Q: What is the target, and where does the binder sit on it?

A: The target is a response regulatory domain-containing protein from Pseudomonadota; domains of this family commonly act as receivers in bacterial two-component signalling. The site combines helix residues such as Glu64, Arg67 and Leu91, loop residues such as Val71 and Gly94 to Gln96, and the strand Ala97 to Leu99. The binder is a nanobody. Nothing here was measured at the bench: structures and outcomes alike come from a model's predictions.

Q: These are the starting sequences, each numbered sequentially along its own chain.
Target: MKLLLAEDDLRNRDMLSRRLRRRGLDVIEAVDGLEAVSAAQQSSPDIILMDLAMPNMNGWDAIERIRSHDVSTPIIVLTAHSLNGERARALSLGAQAYLTKPVDFDALLDTLEKLANP
Starting nanobody: QVQLQESGGGLVQAGGSLRLSCAASGNISTLVIVGWYRQAPGKERELVASITIDGKTNYADSVKGRFTISRDNAKNTVYLQMNSLKPEDTAVYYCAANALVPSSDSPIGYITELYWGQGTQVTVSS

Co-folded model of the target and the binder:
């Protein structure tokens, strides 16, 4: 399974990538929304992990751009806030799941399993 | 519960037109983003057109100017008008949708789920 991880914080990105790779997952990293959009098109990931607060292009704009070319790839939003307004907005842009940071790795794995094996 | 049903495919001569429909049924609040994909024999599935909840459209370069996607929110239906058809448009066409569906497990009362139709064949003869 190939994942795209879009996260601008090096420490968080490196930690998540290492843990995911130890589980046998193939991880493509993006440091901002522009890289995420480009990588989503070029690498055809199975699932996208998208942080909302990123430089150059935030995760909201990245989701919208990805969805203009890809309706079906599952998107999991990662955010520092568990606000119902943000959850509703993410769903209305076509995201499938919403997880708060710091990411609970067991919850992330459960979400990945559900979205990979519907 | 929720199902997408494509219709409108068939055999047409080059230069002709077809109109595909994708009707959603079941417990749906709304269609968020809908796309038409196609898969020709021996090729990978590709997105040809998409439409968002607020009506923004996108098209693959190969179909721009010939295909038009539209939606009828009252019927939960999305259409693909295909004009000036070419033999290379021959494929199985699938609709895919992100839909808001009611869910008591969500604090906001709904979730987004992905659905696929079963496909409809379009054959364009030269």
């Amino acid at each position: 399974m190939k994942l795209l991880l879009a996260e601008d914080d090096l420490r968080n990105r490196d930690m998540l990538s290492r843990r995911l790779r130890r589980r046998g997952l193939d991880v493509i990293e993006a440091v901002d929304g522009l890289e995420a959009v480009s990588a989503a098109q070029q690498s055809s990931p199975d699932i996208i992990l998208m942080d909302l607060a990123m430089p150059n292009m935030n995760g909201w704009d990245a989701i919208e751009r990805i969805r203009s070319h890809d309706v079906s790839t599952p998107i999991i939003v990662l955010t520092a806030h568990s606000l119902n307004g943000e959850r509703a907005r993410a769903l209305s842009l076509g995201a499938q799941a919403y997880l708060t940071k710091p990411v609970d790795f067991d919850a992330l794995l459960d979400t990945l399993e559900k979205l990979a094996n519907p | 519960q929720v199902q997408l049903q494509e219709s409108g495919g068939g055999l047409v001569q080059a230069g002709g037109s077809l109109r595909l429909s994708c009707a959603a049924s079941g417990n749906i609040s709304t269609l968020v983003i809908v796309g038409w994909y196609r898969q020709a024999p021996g090729k990978e599935r590709e997105l040809v057109a998409s439409i968002t909840i607020d009506g923004k459209t996108n098209y693959a370069d190969s179909v721009k100017g010939r295909f038009t996607i539209s939606r009828d929110n009252a019927k939960n239906t999305v259409y693909l008008q295909m004009n000036s058809l070419k033999p290379e448009d021959t494929a199985v066409y699938y609709c895919a949708a992100n839909a808001l569906v009611p869910s008591s497990d969500s604090p906001i009362g709904y979730i987004t789920e992905l659905y696929w139709g079963q496909g409809t064949q379009v054959t364009v003869s030269s």
Should p.Asn58Met with p.Thr112Tyr be avoided?

A: Yes, predicted binding drops sharply, and the parent sequence stays. In the parent, Asn58 in CDR2 rests on target Ser68, while the Thr112 side chain in CDR3 hydrogen-bonds to the backbone of Leu91 and also contacts Gly94. With both mutations, the model can't place either residue reliably. Tyr is much bulkier than Thr, which may matter, but the pair can't be separated.

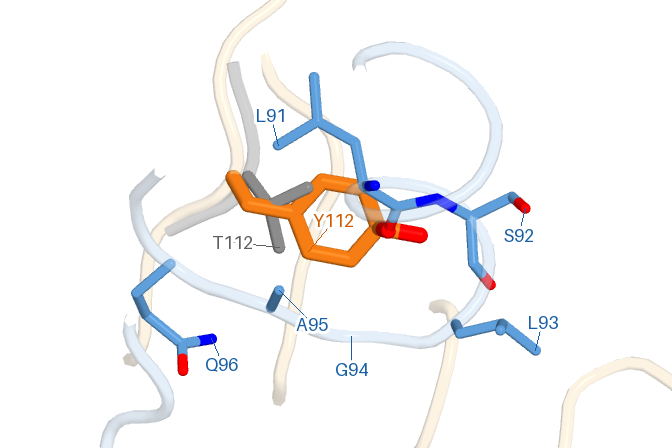
Close-up of p.Thr112Tyr near target Leu91, Gly94 and Gln96, with the old side chain gray, the new one orange and target residues blue. Only one of the repeated predictions is pictured each time, with dashes for its possible hydrogen bonds; the description keeps to bonds found in a majority of the models.

Q: After p.Ser50Ala with p.Tyr110Ala, does the binder bind the target more or less avidly?

A: Apparently neither; predicted binding is about the same, so the parent sequence is kept. Ser50 in CDR2 gives up a side-chain hydrogen bond to the backbone of Ser68, and Ala50 only brushes Ser68 and Val71. In CDR3, residue 110 touches Leu91 lightly both before and after. Elsewhere, Ile108 gains contact with Leu91, which may help offset the loss.

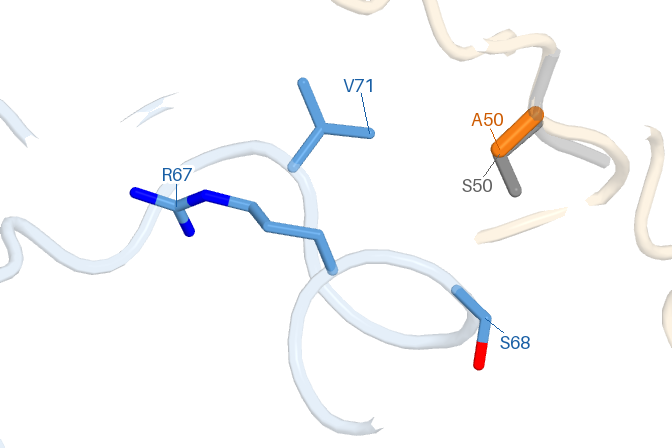
Close-up of p.Ser50Ala beside target Arg67, Ser68 and Val71.

Q: Hypothetically, would p.Ile33Leu with p.Ile108Pro make this binder worse at binding the target or better?

A: Better, by prediction, and this design becomes the parent sequence. In CDR1, Leu33 keeps Ile33's contacts with Arg67 and Val71 and adds Gly94. In CDR3, Pro108 leaves Asn84, Arg87 and Ala88 and only grazes Leu99. The whole pose moves, bringing framework residues Tyr37 and Leu47 against Val71. More nonpolar contact there may explain the gain, but neither mutation can claim it alone.

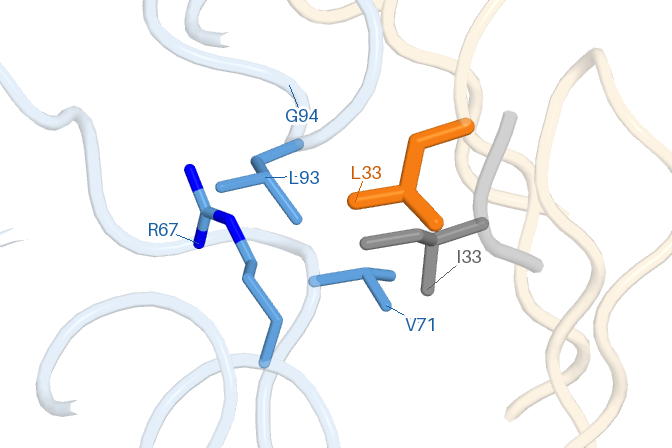
Close-up of p.Ile33Leu near target Arg67, Val71, Leu93 and Gly94.

Q: Is p.Val32Thr a neutral change as far as binding goes?

A: No, it's predicted to be beneficial, and it is carried forward. Yet the contacts don't explain why. Val32 in CDR1 sits against Leu91 and Ser92, whereas Thr32 has only a light touch on Leu91. A salt bridge between the binder's Glu113 and the target's Lys114 disappears too.

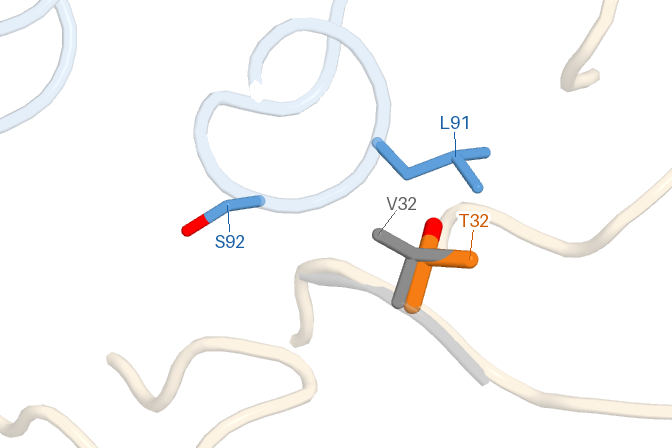
Close-up of p.Val32Thr beside target Leu91 and Ser92.

Q: Should p.Asn98Leu with p.Tyr110Phe be avoided?

A: Yes, predicted binding falls a long way, and the parent sequence stays. The CDR3 residue Asn98 uses its side chain to hydrogen-bond to Val71's backbone and to Gln96; Leu98 merely packs against Gly94 and Gln96. Tyr110 loses its contacts with Lys114 and Leu115, and Phe110 instead makes a backbone hydrogen bond to Arg87. Backbone pairings of Gly109 with Tyr98 and Ile111 with Gln96 also vanish. The loss of polar contacts fits the decline, but two mutations are mixed here.

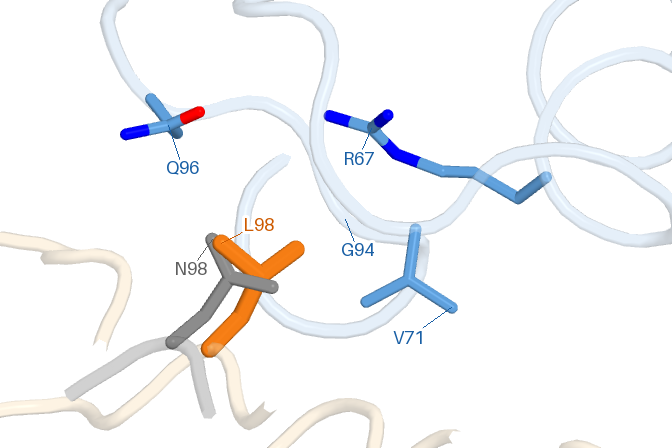
Close-up of p.Asn98Leu near target Arg67, Val71, Gly94 and Gln96.

Q: After p.Asn98Leu alone, does the binder bind the target more or less avidly?

A: Much less avidly, the model suggests, so it isn't kept. This single mutation is enough to cause a large predicted loss. Leu98 packs on Val71, Gly94 and Gln96, but its side chain can't hydrogen-bond as Asn98's does, a likely reason for the drop. The pose shifts as well, and Gly109 loses its backbone pairing with Tyr98.

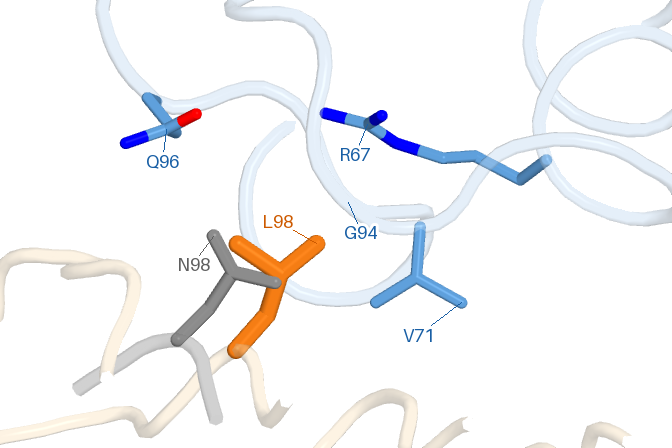
Close-up of p.Asn98Leu as a single mutation, with target Val71, Gly94 and Gln96.

Q: Hypothetically, would p.Thr52Val with p.Ser106Asp make this binder worse at binding the target or better?

A: Worse, according to the prediction, and the parent sequence stands. On paper the contacts improve: Val52 in CDR2 packs on Ser92, which Thr52 only skims, and Asp106 in CDR3 forms a salt bridge with Lys114, where Ser106 has a faint contact. The listed contacts therefore don't account for the loss.

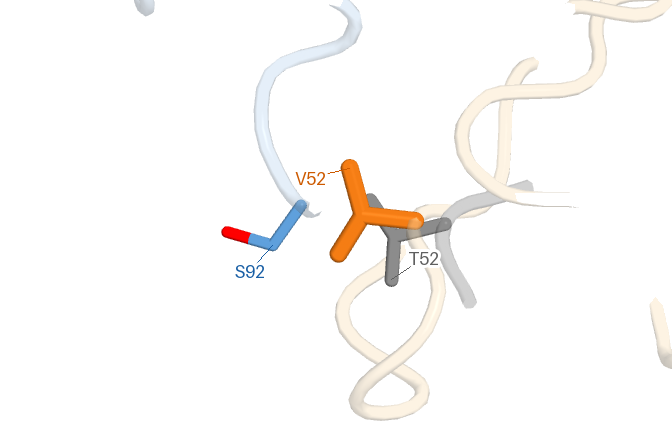
Close-up of p.Thr52Val beside target Ser92.

Q: Is p.Gly109Phe a neutral change as far as binding goes?

A: Yes, neutral by prediction, so the parent sequence doesn't change. Residue 109, in CDR3, pairs backbone to backbone with Tyr98 either way. Phe109 adds packing on Tyr98, as its aromatic ring can, and Tyr110 and Ile111 both gain Ala97, while Tyr110 loses Leu115. The extra contacts bring no clear predicted benefit.

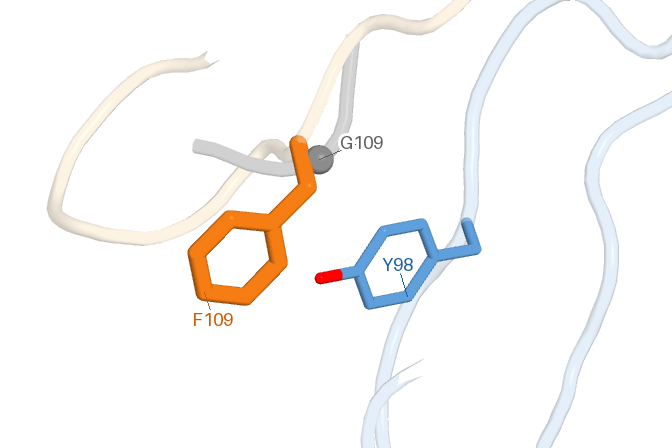
Close-up of p.Gly109Phe beside target Tyr98.

Q: Should p.Leu33Lys be avoided?

A: Yes, predicted binding drops heavily, and the mutation is dropped. Leu33 packs on Arg67, Val71 and Gly94; with Lys33 the model no longer settles on a dependable placement. A likely reason is charge: Lys puts a positive group where a nonpolar one sat, close to the target's own positive Arg67.

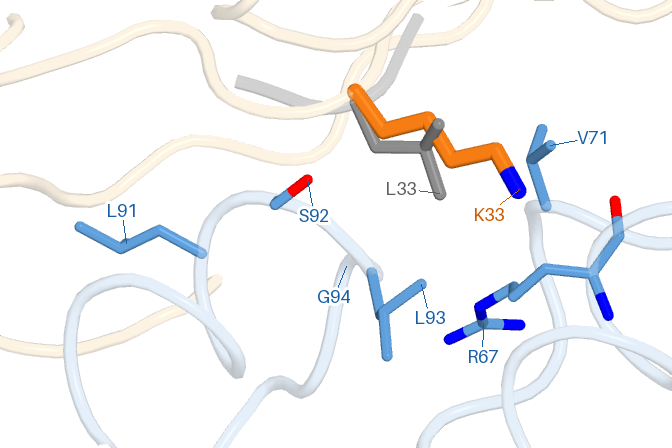
Close-up of p.Leu33Lys, laid onto the parent's pose, near target Arg67, Val71 and Gly94.

Q: After p.Thr112Phe, does the binder bind the target more or less avidly?

A: Far less avidly, it seems from the prediction, so Thr112 remains. Its side chain hydrogen-bonds to the backbone of Ala95, and its backbone pairs with Gln96. Phe112 keeps the pairing and packs on Leu91, Ala95 and Gln96, but loses the side-chain bond, and Ile111 loses its packing on Gln96. Phe's size and lack of a polar group may both count against it.

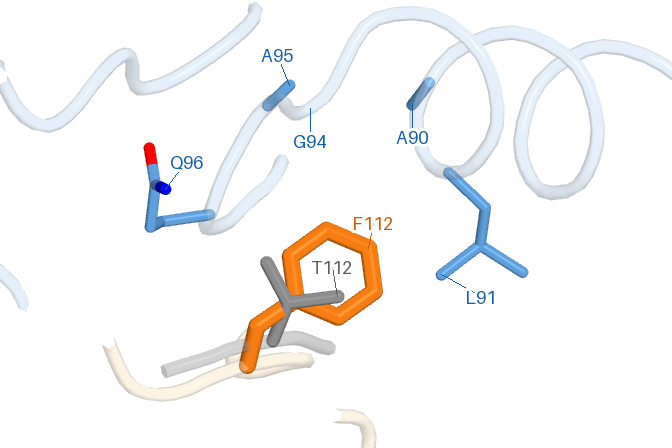
Close-up of p.Thr112Phe near target Leu91, Ala95 and Gln96.

Q: Hypothetically, would p.Leu33Gly with p.Asp54Asn make this binder worse at binding the target or better?

A: Much worse, in the model's estimate, and the parent sequence holds. Gly33 has no side chain to replace Leu33's packing and just grazes Val71. In CDR2, Asn54 gains a hydrogen bond to Glu64, where Asp54 had only a slight contact with Ser92. The pose shifts, and Tyr37 and Leu47 come away from Val71. Lost nonpolar packing is a plausible cause, though the pair isn't separated.

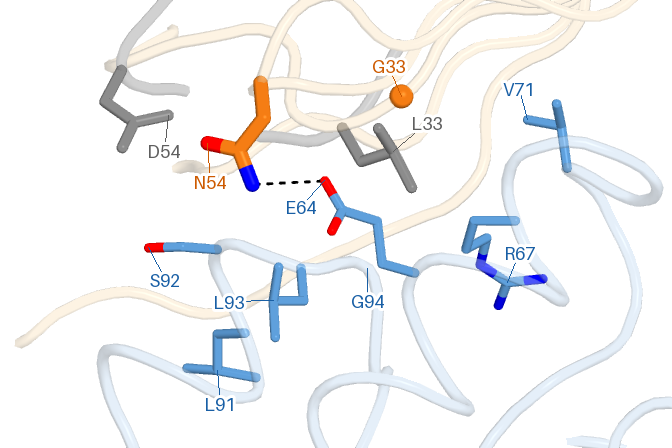
Close-up of p.Leu33Gly and p.Asp54Asn near target Glu64, Val71 and Ser92.

Q: Is p.Asn98Gln a neutral change as far as binding goes?

A: Yes, predicted binding is about the same, and Asn98 stays in the parent sequence. Gln98 still hydrogen-bonds through its side chain to Val71's backbone, adds the backbone of Gly94, and packs on Gln96. Gln carries the same amide group as Asn, which probably explains the tolerance. Thr112 does lose its bond to Ala95's backbone.

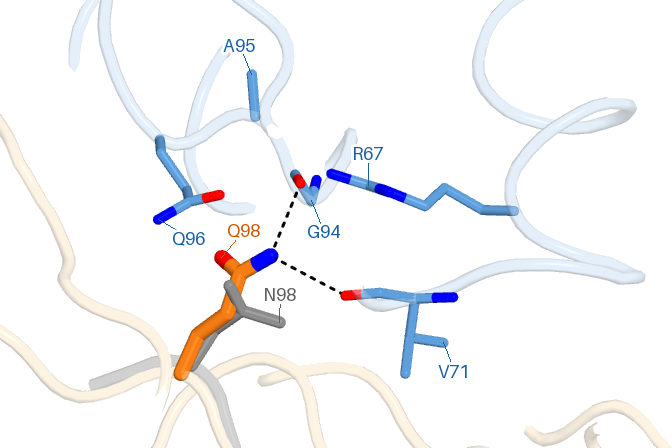
Close-up of p.Asn98Gln near target Val71, Gly94 and Gln96.

Q: Should p.Leu33Phe with p.Thr52Tyr be avoided?

A: Yes, a large loss of binding is predicted, and neither mutation is kept. Leu33's packing on Arg67, Val71 and Gly94 and Thr52's light touch on Ser92 give way to an uncertain placement. Both newcomers are bulky aromatics, so crowding is possible, but this design can't say which one matters.

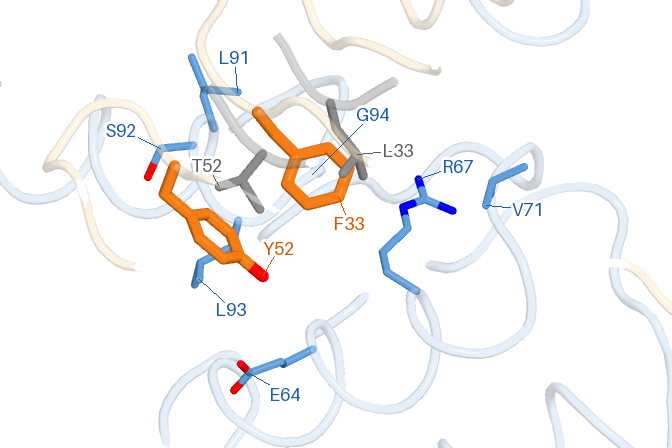
Close-up of p.Leu33Phe and p.Thr52Tyr near target Arg67, Val71 and Ser92.

Q: After p.Leu33Phe alone, does the binder bind the target more or less avidly?

A: Far less avidly, by prediction, and Leu33 stays. Phe33 by itself is enough to leave the model without a trustworthy pose. Since Phe is nonpolar like Leu, its larger, rigid ring is the likelier problem.

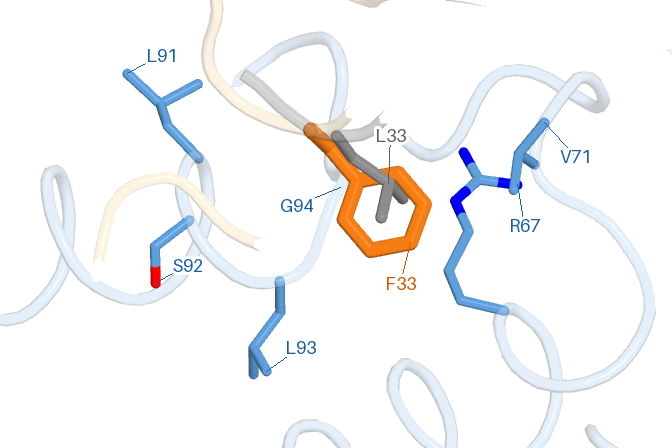
Close-up of p.Leu33Phe near target Arg67, Val71 and Gly94.

Q: Hypothetically, would p.Gly35Trp with p.Asn98Tyr make this binder worse at binding the target or better?

A: Worse, and by a wide predicted margin, so the parent sequence is unchanged. Gly35 in CDR1 lightly touches Val71, and Asn98 holds its hydrogen bonds to Val71's backbone and Gln96. Neither replacement is placed with confidence. Both are much larger, which may be the trouble, but their effects are entangled.

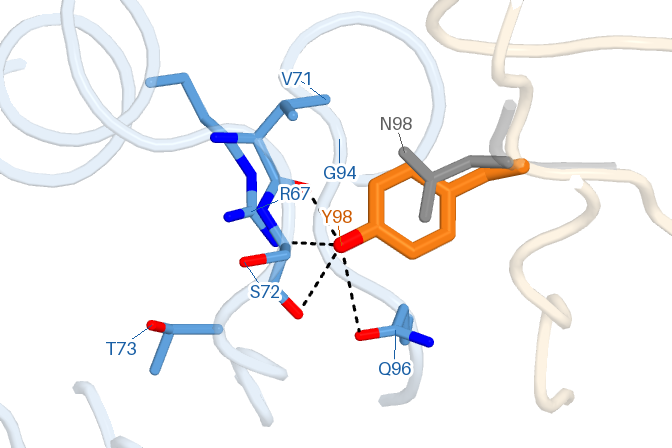
Close-up of p.Asn98Tyr near target Val71, Gly94 and Gln96.

Q: Is p.Leu100Trp with p.Ile111Pro a neutral change as far as binding goes?

A: No, it's predicted to be strongly detrimental, and it goes no further. In CDR3, Leu100 packs on Leu91, while Ile111 packs on Leu91, Ala95, Gln96 and Tyr98 and pairs through its backbone with Gln96. Trp100 and Pro111 hold no lasting contact with the target. Proline is poorly suited to backbone pairing, a possible factor, though Trp100 may contribute.

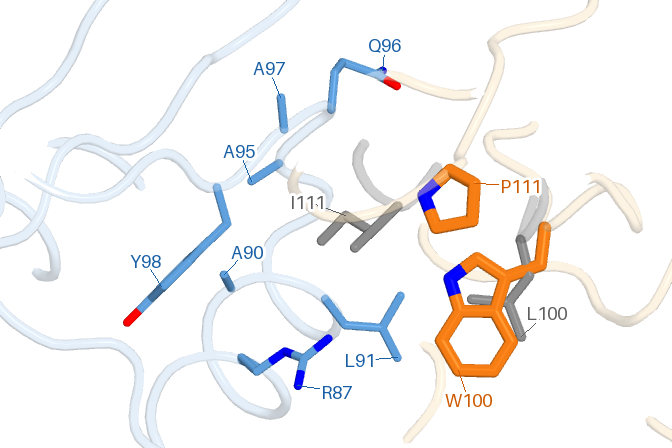
Close-up of p.Leu100Trp and p.Ile111Pro near target Leu91, Gln96 and Tyr98.

Q: Should p.Leu100Pro with p.Gly109Arg be avoided?

A: No, the pair is predicted to boost binding, and it becomes the parent sequence. Pro100 still packs on Leu91. Arg109 keeps the backbone pairing with Tyr98 and adds a hydrogen bond to Thr111, which its long polar side chain makes possible. Thr32 also gains a side-chain hydrogen bond to Leu91's backbone, while Asn58 loses one to Ser68's. The new polar contacts may help, but the credit is shared.

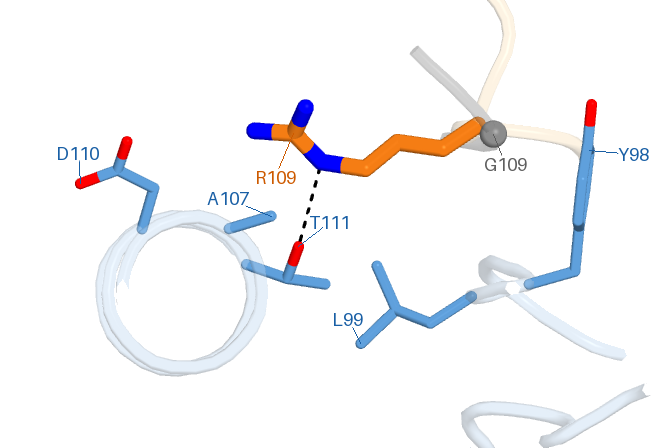
Close-up of p.Gly109Arg near target Tyr98, Asp110 and Thr111.

Q: After p.Thr32Val with p.Gly35Arg, does the binder bind the target more or less avidly?

A: Much less avidly, the prediction says, so the parent sequence stays. Val32 can't make Thr32's side-chain hydrogen bond to Leu91's backbone, and Arg35 puts a large charged group where Gly35 barely met Val71. The model finds no reliable placement. Val32 was workable in an earlier parent, so Arg35 is a suspect, but not a proven one.

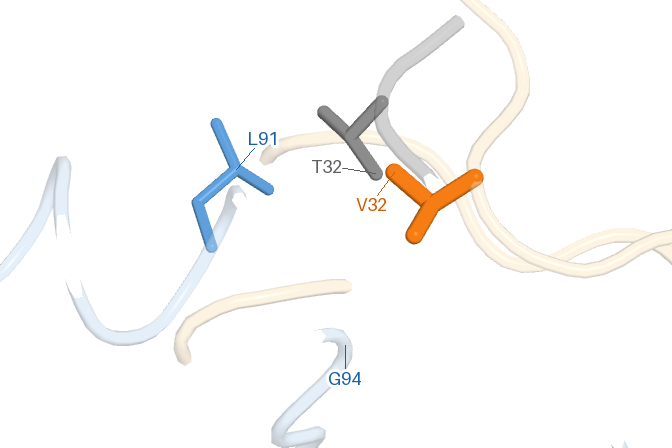
Close-up of p.Thr32Val near target Leu91 and Gly94.

Q: Which design is best overall?

A: The one carrying p.Val32Thr, p.Ile33Leu, p.Leu100Pro, p.Ile108Pro and p.Gly109Arg, predicted to bind far better than the start.
Best nanobody: QVQLQESGGGLVQAGGSLRLSCAASGNISTLTLVGWYRQAPGKERELVASITIDGKTNYADSVKGRFTISRDNAKNTVYLQMNSLKPEDTAVYYCAANAPVPSSDSPPRYITELYWGQGTQVTVSS

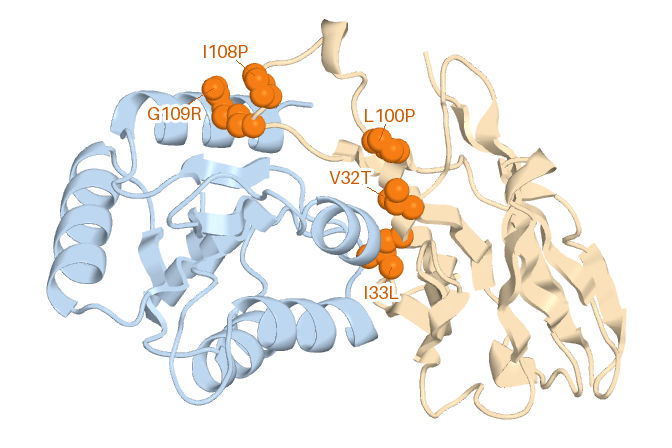
The whole final complex, target pale blue and binder pale orange, with side chains that differ from the start as orange spheres.

Q: So what does this target want from a binder?

A: The predictions favor a mid-sized nonpolar side chain at position 33, against Arg67, Val71 and Gly94: Leu serves, while Lys and Phe each fail alone. Position 98 wants an amide, Asn or Gln, to reach Val71's backbone; Leu fails there. Position 112 favors small, polar Thr over Phe. Thr at 32 improves on Val, for reasons the contacts leave open. Position 109 tolerates Phe, and Arg there belongs to a favorable pair with Pro100. Ile111 has broad contacts worth keeping, and Gly35 is best left small, though the evidence for both comes from paired mutations. Above all, avoid bulk or charge in the tight spots, and don't trade away hydrogen bonds for greasy packing. An added contact, even a salt bridge, doesn't guarantee a better prediction.